# Designing a minibinder against a Cytophagales four helix bundle protein

The target, a four helix bundle protein from Cytophagales (possibly one domain of it): MFDFQKLTVYHRSKDFRKSIRSLIFENKFDRTTRDQLSRASMSIALNIAEGSSRFTLKDRKHFMVISRGSVFECLAILELLKESQEIT

The starting binder, 63 residues long: DLAAALAALFEILGEIDPSDEARRAFVREMLRRMQRKPFKDARRARRFEAYLEGKIPPSELFQ

In silico complex, binder last:
Amino acid sequence: MFDFQKLTVYHRSKDFRKSIRSLIFENKFDRTTRDQLSRASMSIALNIAEGSSRFTLKDRKHFMVISRGSVFECLAILELLKESQEIT
Amino acid sequence: DLAAALAALFEILGEIDPSDEARRAFVREMLRRMQRKPFKDARRARRFEAYLEGKIPPSELFQ
Repeated sequence: MFDFQKLTVYHRSKDFRKSIRSLIFENKFDRTTRDQLSRASMSIALNIAEGSSRFTLKDRKHFMVISRGSVFECLAILELLKESQEIT
Repeated sequence: DLAAALAALFEILGEIDPSDEARRAFVREMLRRMQRKPFKDARRARRFEAYLEGKIPPSELFQ
């Protein structure tokens, strides 16, 4: 099995983190908000990498579910920031 | 910007779940939020509805 798909997903998660870092830099979020968003965005990439190292479908699915949850966590945080007008 | 961040999340979901169930769940959640501020956007909501109906491919969702 080739890991080409994992590399693509890893690069996409890195690009997302770059977008998040730019948002944080441009908008001067408080420390708690920066930590929450940074943690959630990192969790996406880390759990994708963890799942890619597993041999069983059950373990791989487990980490993909965690990554998916982190995606929706990022969505919720971004909505709160937009609602409070802390991002444009 | 925010749209770029949302598009990136959508693409990541496609790579995580080849069945597209996660992408469809994301789009349904976005549609729910588009009924209310701050995401309200009738034009984009129509595109998201078309995606869920199978009328447009994922690549056209954020154009």

The site is mostly helical. The target offers greasy side chains, including Phe16, Val71, Phe72, Leu75 and Leu78, among charged ones such as Arg12, Arg68, Glu79 and Lys82. The binder covers it with two helices and a loop.

All structures and binding effects here are computed predictions, not laboratory measurements. Each round makes one or two replacements in the parent, the best design so far.

Round 1. The first replacement is methionine 30 to glutamine, in the binder's second helix, where methionine rests on the target's Leu75. Predicted binding holds steady. Glutamine only grazes the target's Glu79, but the binder's Leu9 and Phe10 now reach Leu75, which may compensate. The parent stays.

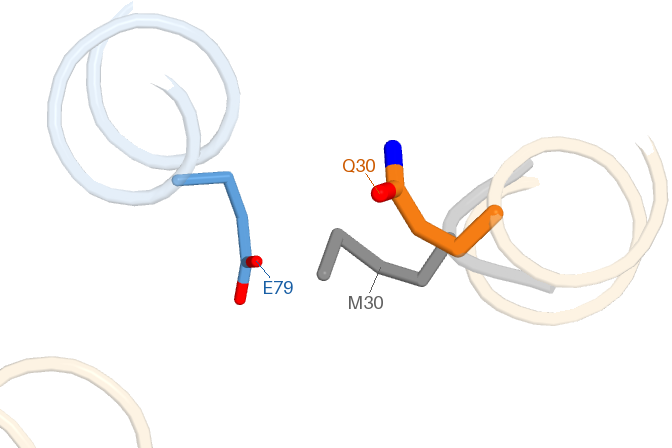
Methionine 30 to glutamine near Glu79, with the old binder laid onto the new pose (old side chain gray, new one orange, target residues blue). Only one of the repeated predictions is pictured each time, with dashes for its possible hydrogen bonds; a bond that most other predictions lack is treated as absent in the text.

Round 2. Two replacements come together: isoleucine 16 to leucine and arginine 33 to tyrosine. Ile16, in the first helix, touches the target's Ile48, Met64 and Ser67, while Arg33, in the second, forms a salt bridge with its Glu79. The predicted effect is an improvement. Leucine adds the target's Val9 and Arg68, and tyrosine lies against Glu79 without the charge pairing. Broader packing may help, though neither replacement can take sole credit. This becomes the parent.

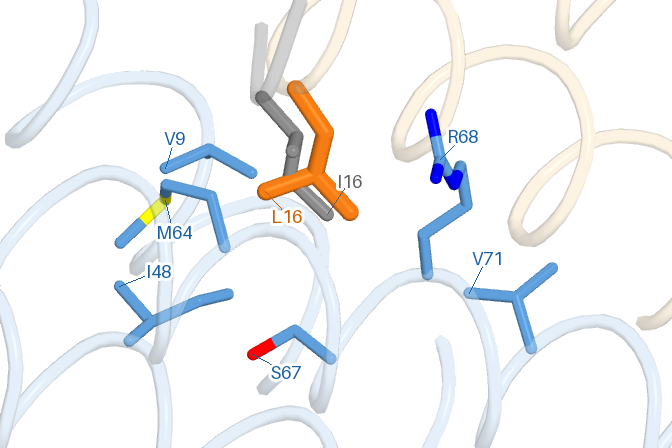
Isoleucine 16 to leucine among the target's Val9, Ile48, Met64, Ser67 and Arg68.

Round 3. Next is tyrosine 33 to asparagine, removing the ring that lies on the target's Glu79. The variant is predicted to perform like the parent. Asparagine still reaches Glu79, so an aromatic ring seems optional here. Tyrosine stays.

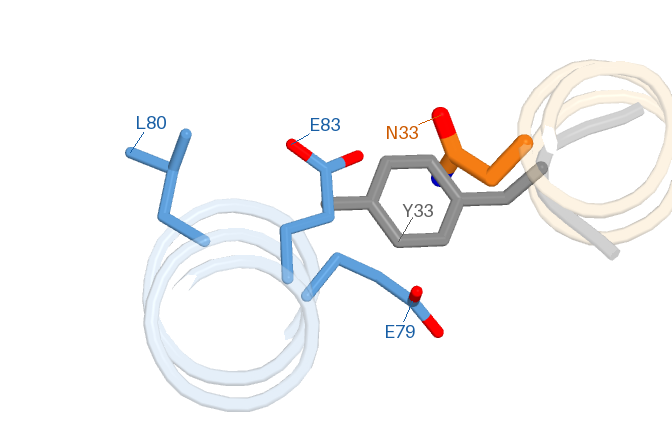
Tyrosine 33 to asparagine beside the target's Glu79, Leu80 and Glu83.

Round 4. The first helix takes alanine 5 to leucine, where the small methyl group touches the target's Phe16. The modelled result is a gain in binding. Leucine keeps Phe16 and reaches the target's Ser19, Ile20 and Leu78, probably burying greasy surface that alanine leaves uncovered. Leu5 is carried forward.

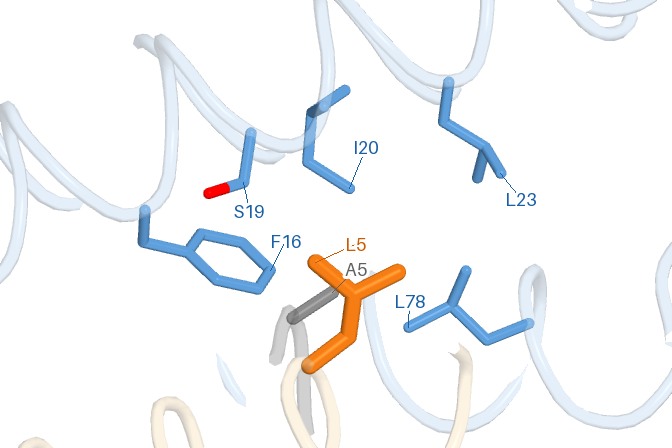
Alanine 5 to leucine amid the target's Phe16, Ser19, Ile20, Leu23 and Leu78.

Round 5. A turn further along comes alanine 8 to arginine, at a position that just brushes the target's Phe16. Computed binding is level. Arginine lies against the target's Asp15 and Phe16 and hydrogen bonds to its Ser19 and the backbone of Asp15. Such bonds may only repay the cost of displacing water. The parent is unchanged.

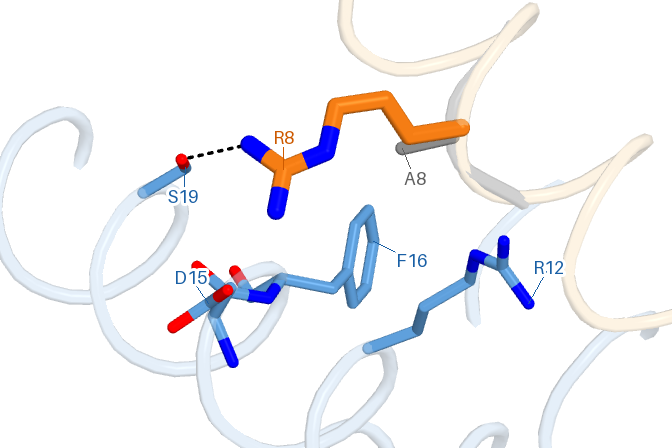
Alanine 8 to arginine with the target's Arg12, Asp15, Phe16 and Ser19.

Round 6. Leucine 13 to valine shortens a first-helix side chain that meets the target's Arg68 and Phe72. The predicted effect is neutral. Valine keeps Arg68 and trades Phe72 for the target's Val71, apparently an even exchange. Leucine remains.

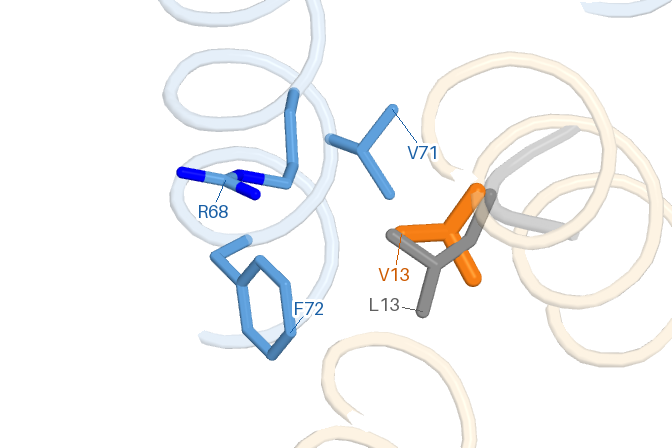
Leucine 13 to valine facing the target's Arg68, Val71 and Phe72.

Round 7. In the loop after the first helix, aspartate 17 to glutamine alters a residue that forms a salt bridge with the target's Arg68. The variant is predicted to fall far below the parent. Glutamine scarcely reaches the target's Met64 and Arg68, and the second helix loses contacts with its Phe72 and Leu75. The lost charge may matter, but so may aspartate's knack for shaping a short turn. Asp17 stays.

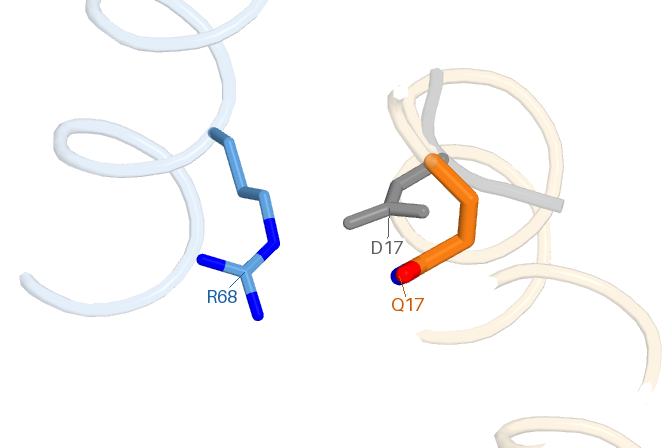
Aspartate 17 to glutamine beside the target's Arg68.

Round 8. Phenylalanine 26 to methionine replaces a second-helix ring that sits on the target's Phe72 and Leu75. The expected result is no real change in binding. Methionine reaches both residues, suggesting that a flexible hydrophobic chain can stand in for the ring. The parent keeps phenylalanine.

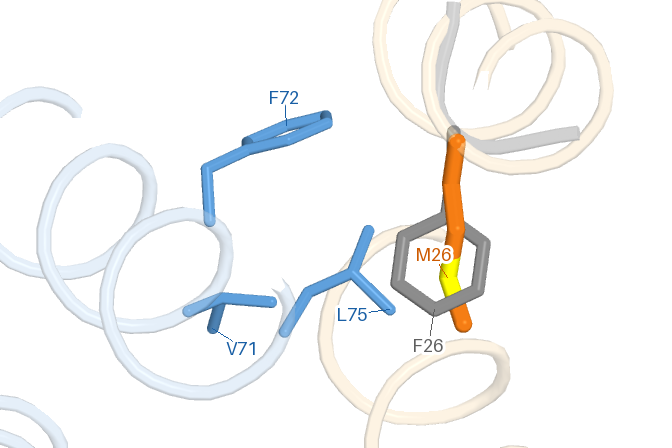
Phenylalanine 26 to methionine against the target's Val71, Phe72 and Leu75.

Round 9. Also in the second helix is glutamate 29 to valine. The glutamate touches the target's Leu75 and lies close to its Glu79. Predicted binding is higher. Valine keeps Leu75, likely giving it a better hydrophobic partner while removing repulsion between acids. The binder's Asp17 loses its salt bridge, so that bond alone probably does not explain round 7. Val29 joins the parent.

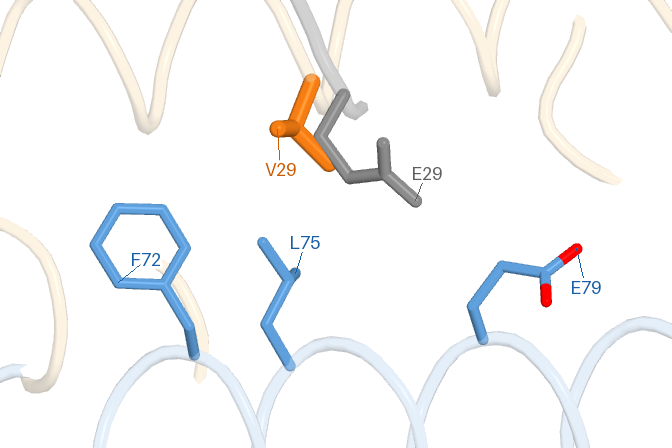
Glutamate 29 to valine near the target's Phe72, Leu75 and Glu79.

Round 10. Leucine 16 to methionine changes the side chain that meets the target's Val9, Ile48, Ser67 and Arg68. The computed effect on binding is neutral. Methionine lets go of Val9 but holds the others, so this spot seems to accept different hydrophobic shapes. Leucine is retained.

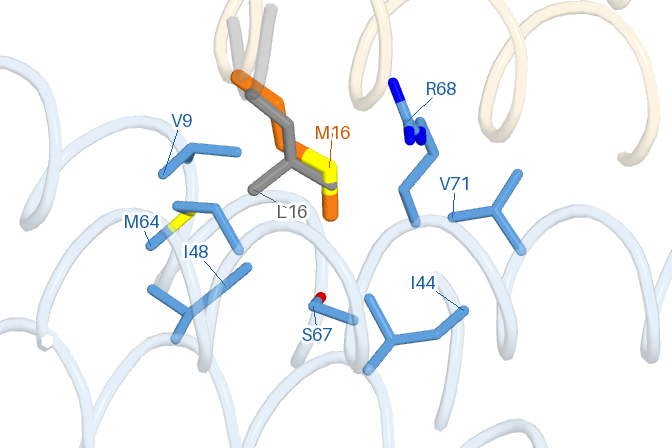
Leucine 16 to methionine among the target's Val9, Ile48, Ser67 and Arg68.

Round 11. This round pairs leucine 9 to tyrosine with proline 38 to lysine. Leu9, in the first helix, nestles among the target's Phe16, Val71, Cys74 and Leu75, and Pro38, in a loop, rests on its Lys82 and Glu83. The variant is predicted to underperform badly. It has no reliable modelled placement, so new contacts cannot be read. Tyrosine may crowd the pocket, or lysine may loosen the loop. Both are dropped.

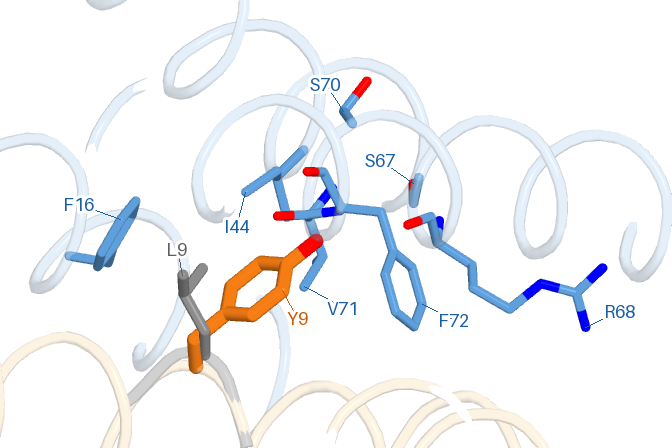
Leucine 9 to tyrosine, laid onto the parent's pose, near the target's Phe16, Val71 and Phe72.

Round 12. Phenylalanine 26 to alanine comes with proline 38 to aspartate. The ring covers the target's Phe72 and Leu75, and the proline its Lys82 and Glu83. The modelled result is a large loss of binding. Alanine keeps only Phe72, and aspartate hardly reaches Lys82. Lost hydrophobic bulk and an altered loop could each contribute. Neither replacement is kept.

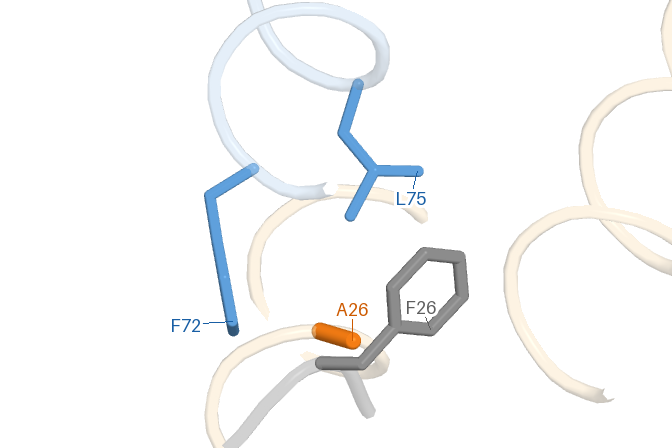
Phenylalanine 26 to alanine opposite the target's Phe72 and Leu75.

Round 13. The first helix takes isoleucine 12 to aspartate and glutamate 15 to aspartate. Ile12 touches the target's Arg12 and Ser13. Glu15 lies on the target's Thr8 and Val9, hydrogen bonds to the Val9 backbone and pairs with its Arg12. Predicted binding is far lower, and the binder's position becomes uncertain. Burying a charge at 12, shortening the reach at 15 or weakening the helix could each be responsible. The parent stands.

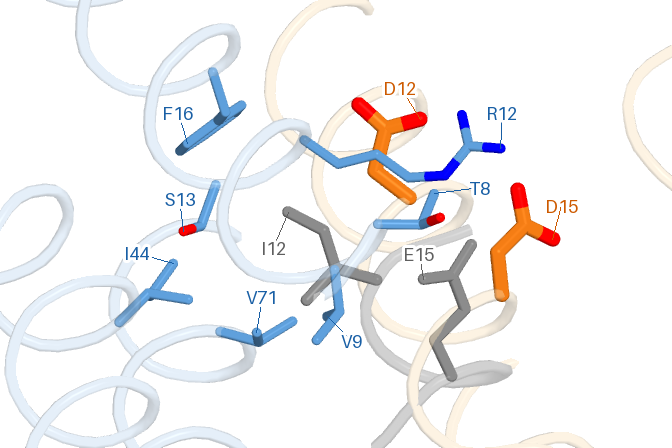
Isoleucine 12 to aspartate and glutamate 15 to aspartate, laid onto the parent's pose, near the target's Val9, Arg12 and Ser13.

Round 14. Proline 38 to glutamate changes only the loop residue resting on the target's Lys82 and Glu83. The predicted effect is a large reduction. Glutamate gives up that packing and sits near the like charge of Glu83. Repulsion is plausible, as is the loss of proline's rigidity, which would also fit rounds 11 and 12. Proline stays.

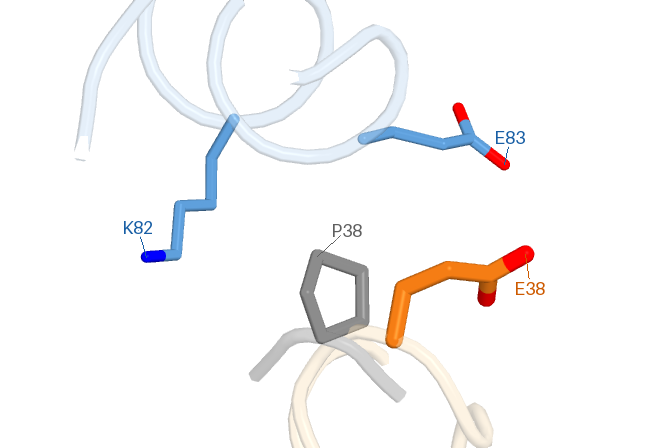
Proline 38 to glutamate beside the target's Lys82 and Glu83.

Round 15. Leucine 13 to isoleucine reshapes a side chain that now touches the target's Arg68, Val71 and Phe72. The variant is predicted to underperform the parent. Isoleucine touches the same residues, so the contacts do not explain the drop. Nor does branching near the backbone alone, since valine is tolerated in round 6. Leucine is kept.

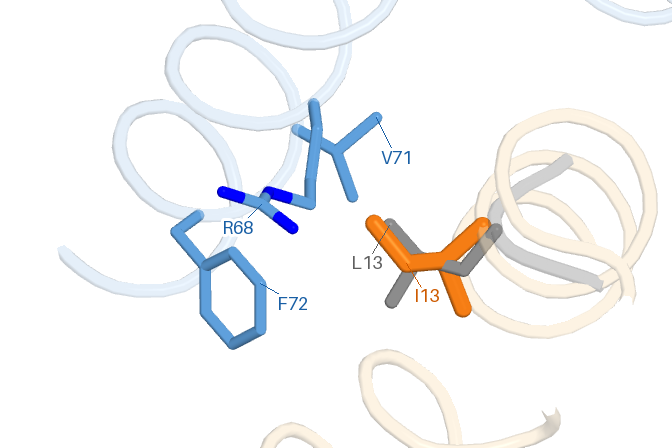
Leucine 13 to isoleucine facing the target's Arg68, Val71 and Phe72.

Round 16. Glutamate 15 to threonine is paired with tyrosine 33 to serine. Glu15 engages the target's Thr8, Val9 and Arg12, while Tyr33 lies on its Leu75 and Glu79. The expected result is much weaker binding. Threonine keeps only its packing on Val9, losing the salt bridge and hydrogen bond, and serine keeps only Glu79. Asparagine's neutral showing at 33 in an earlier parent casts suspicion on position 15, without settling it. Both are discarded.

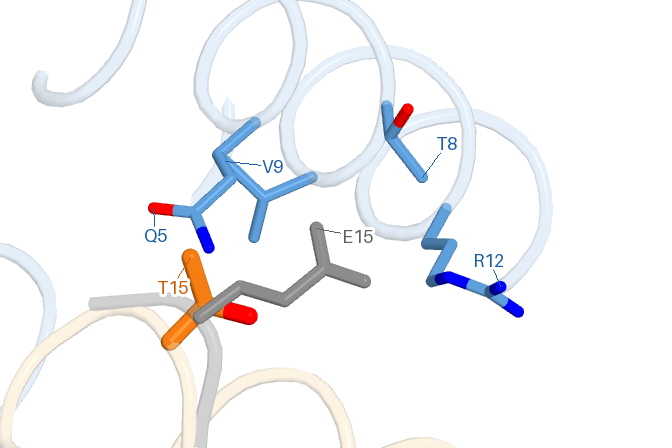
Glutamate 15 to threonine near the target's Gln5, Thr8, Val9 and Arg12.

The best design comes from round 9 and carries Leu5, Leu16, Val29 and Tyr33. It is predicted to bind far better than the start, through a confidently modelled interface.

Its sequence: DLAALLAALFEILGELDPSDEARRAFVRVMLRYMQRKPFKDARRARRFEAYLEGKIPPSELFQ

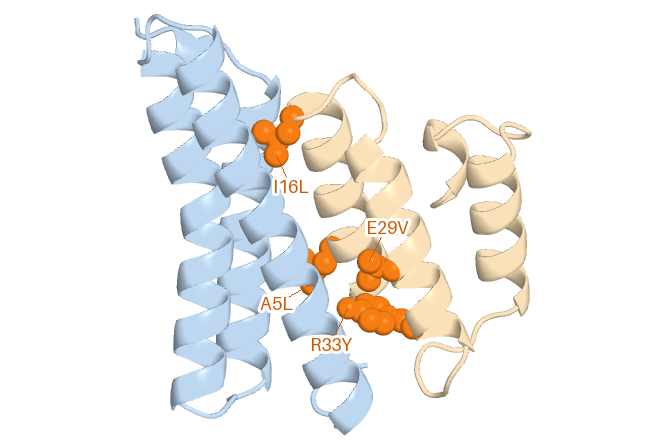
The final complex, with the target pale blue, the binder pale orange and side chains that differ from the start as orange spheres.

For this target, the predictions favor a continuous hydrophobic face. The binder's Leu2, Leu5 and Leu9 cover the target's Phe16, Ile20, Val71 and Leu78, with leucine preferred over alanine at 5. Binder positions 13, 16, 26 and 29 extend that cover across the target's Ile48, Phe72 and Leu75. Leucine or valine suits 13, leucine or methionine 16, phenylalanine or methionine 26, and valine 29. Positions 8, 30 and 33 appear more forgiving.

At the edges, the predictions favor keeping the binder's Asp17 and Pro38 and, less certainly, Ile12 and Glu15 beside the target's Arg12. They argue against isoleucine at 13, glutamine at 17, and glutamate at 29 or 38, close to the target's Glu79 and Glu83. Tyrosine at 9 and alanine at 26 also look risky, though each is seen only alongside a replacement of Pro38.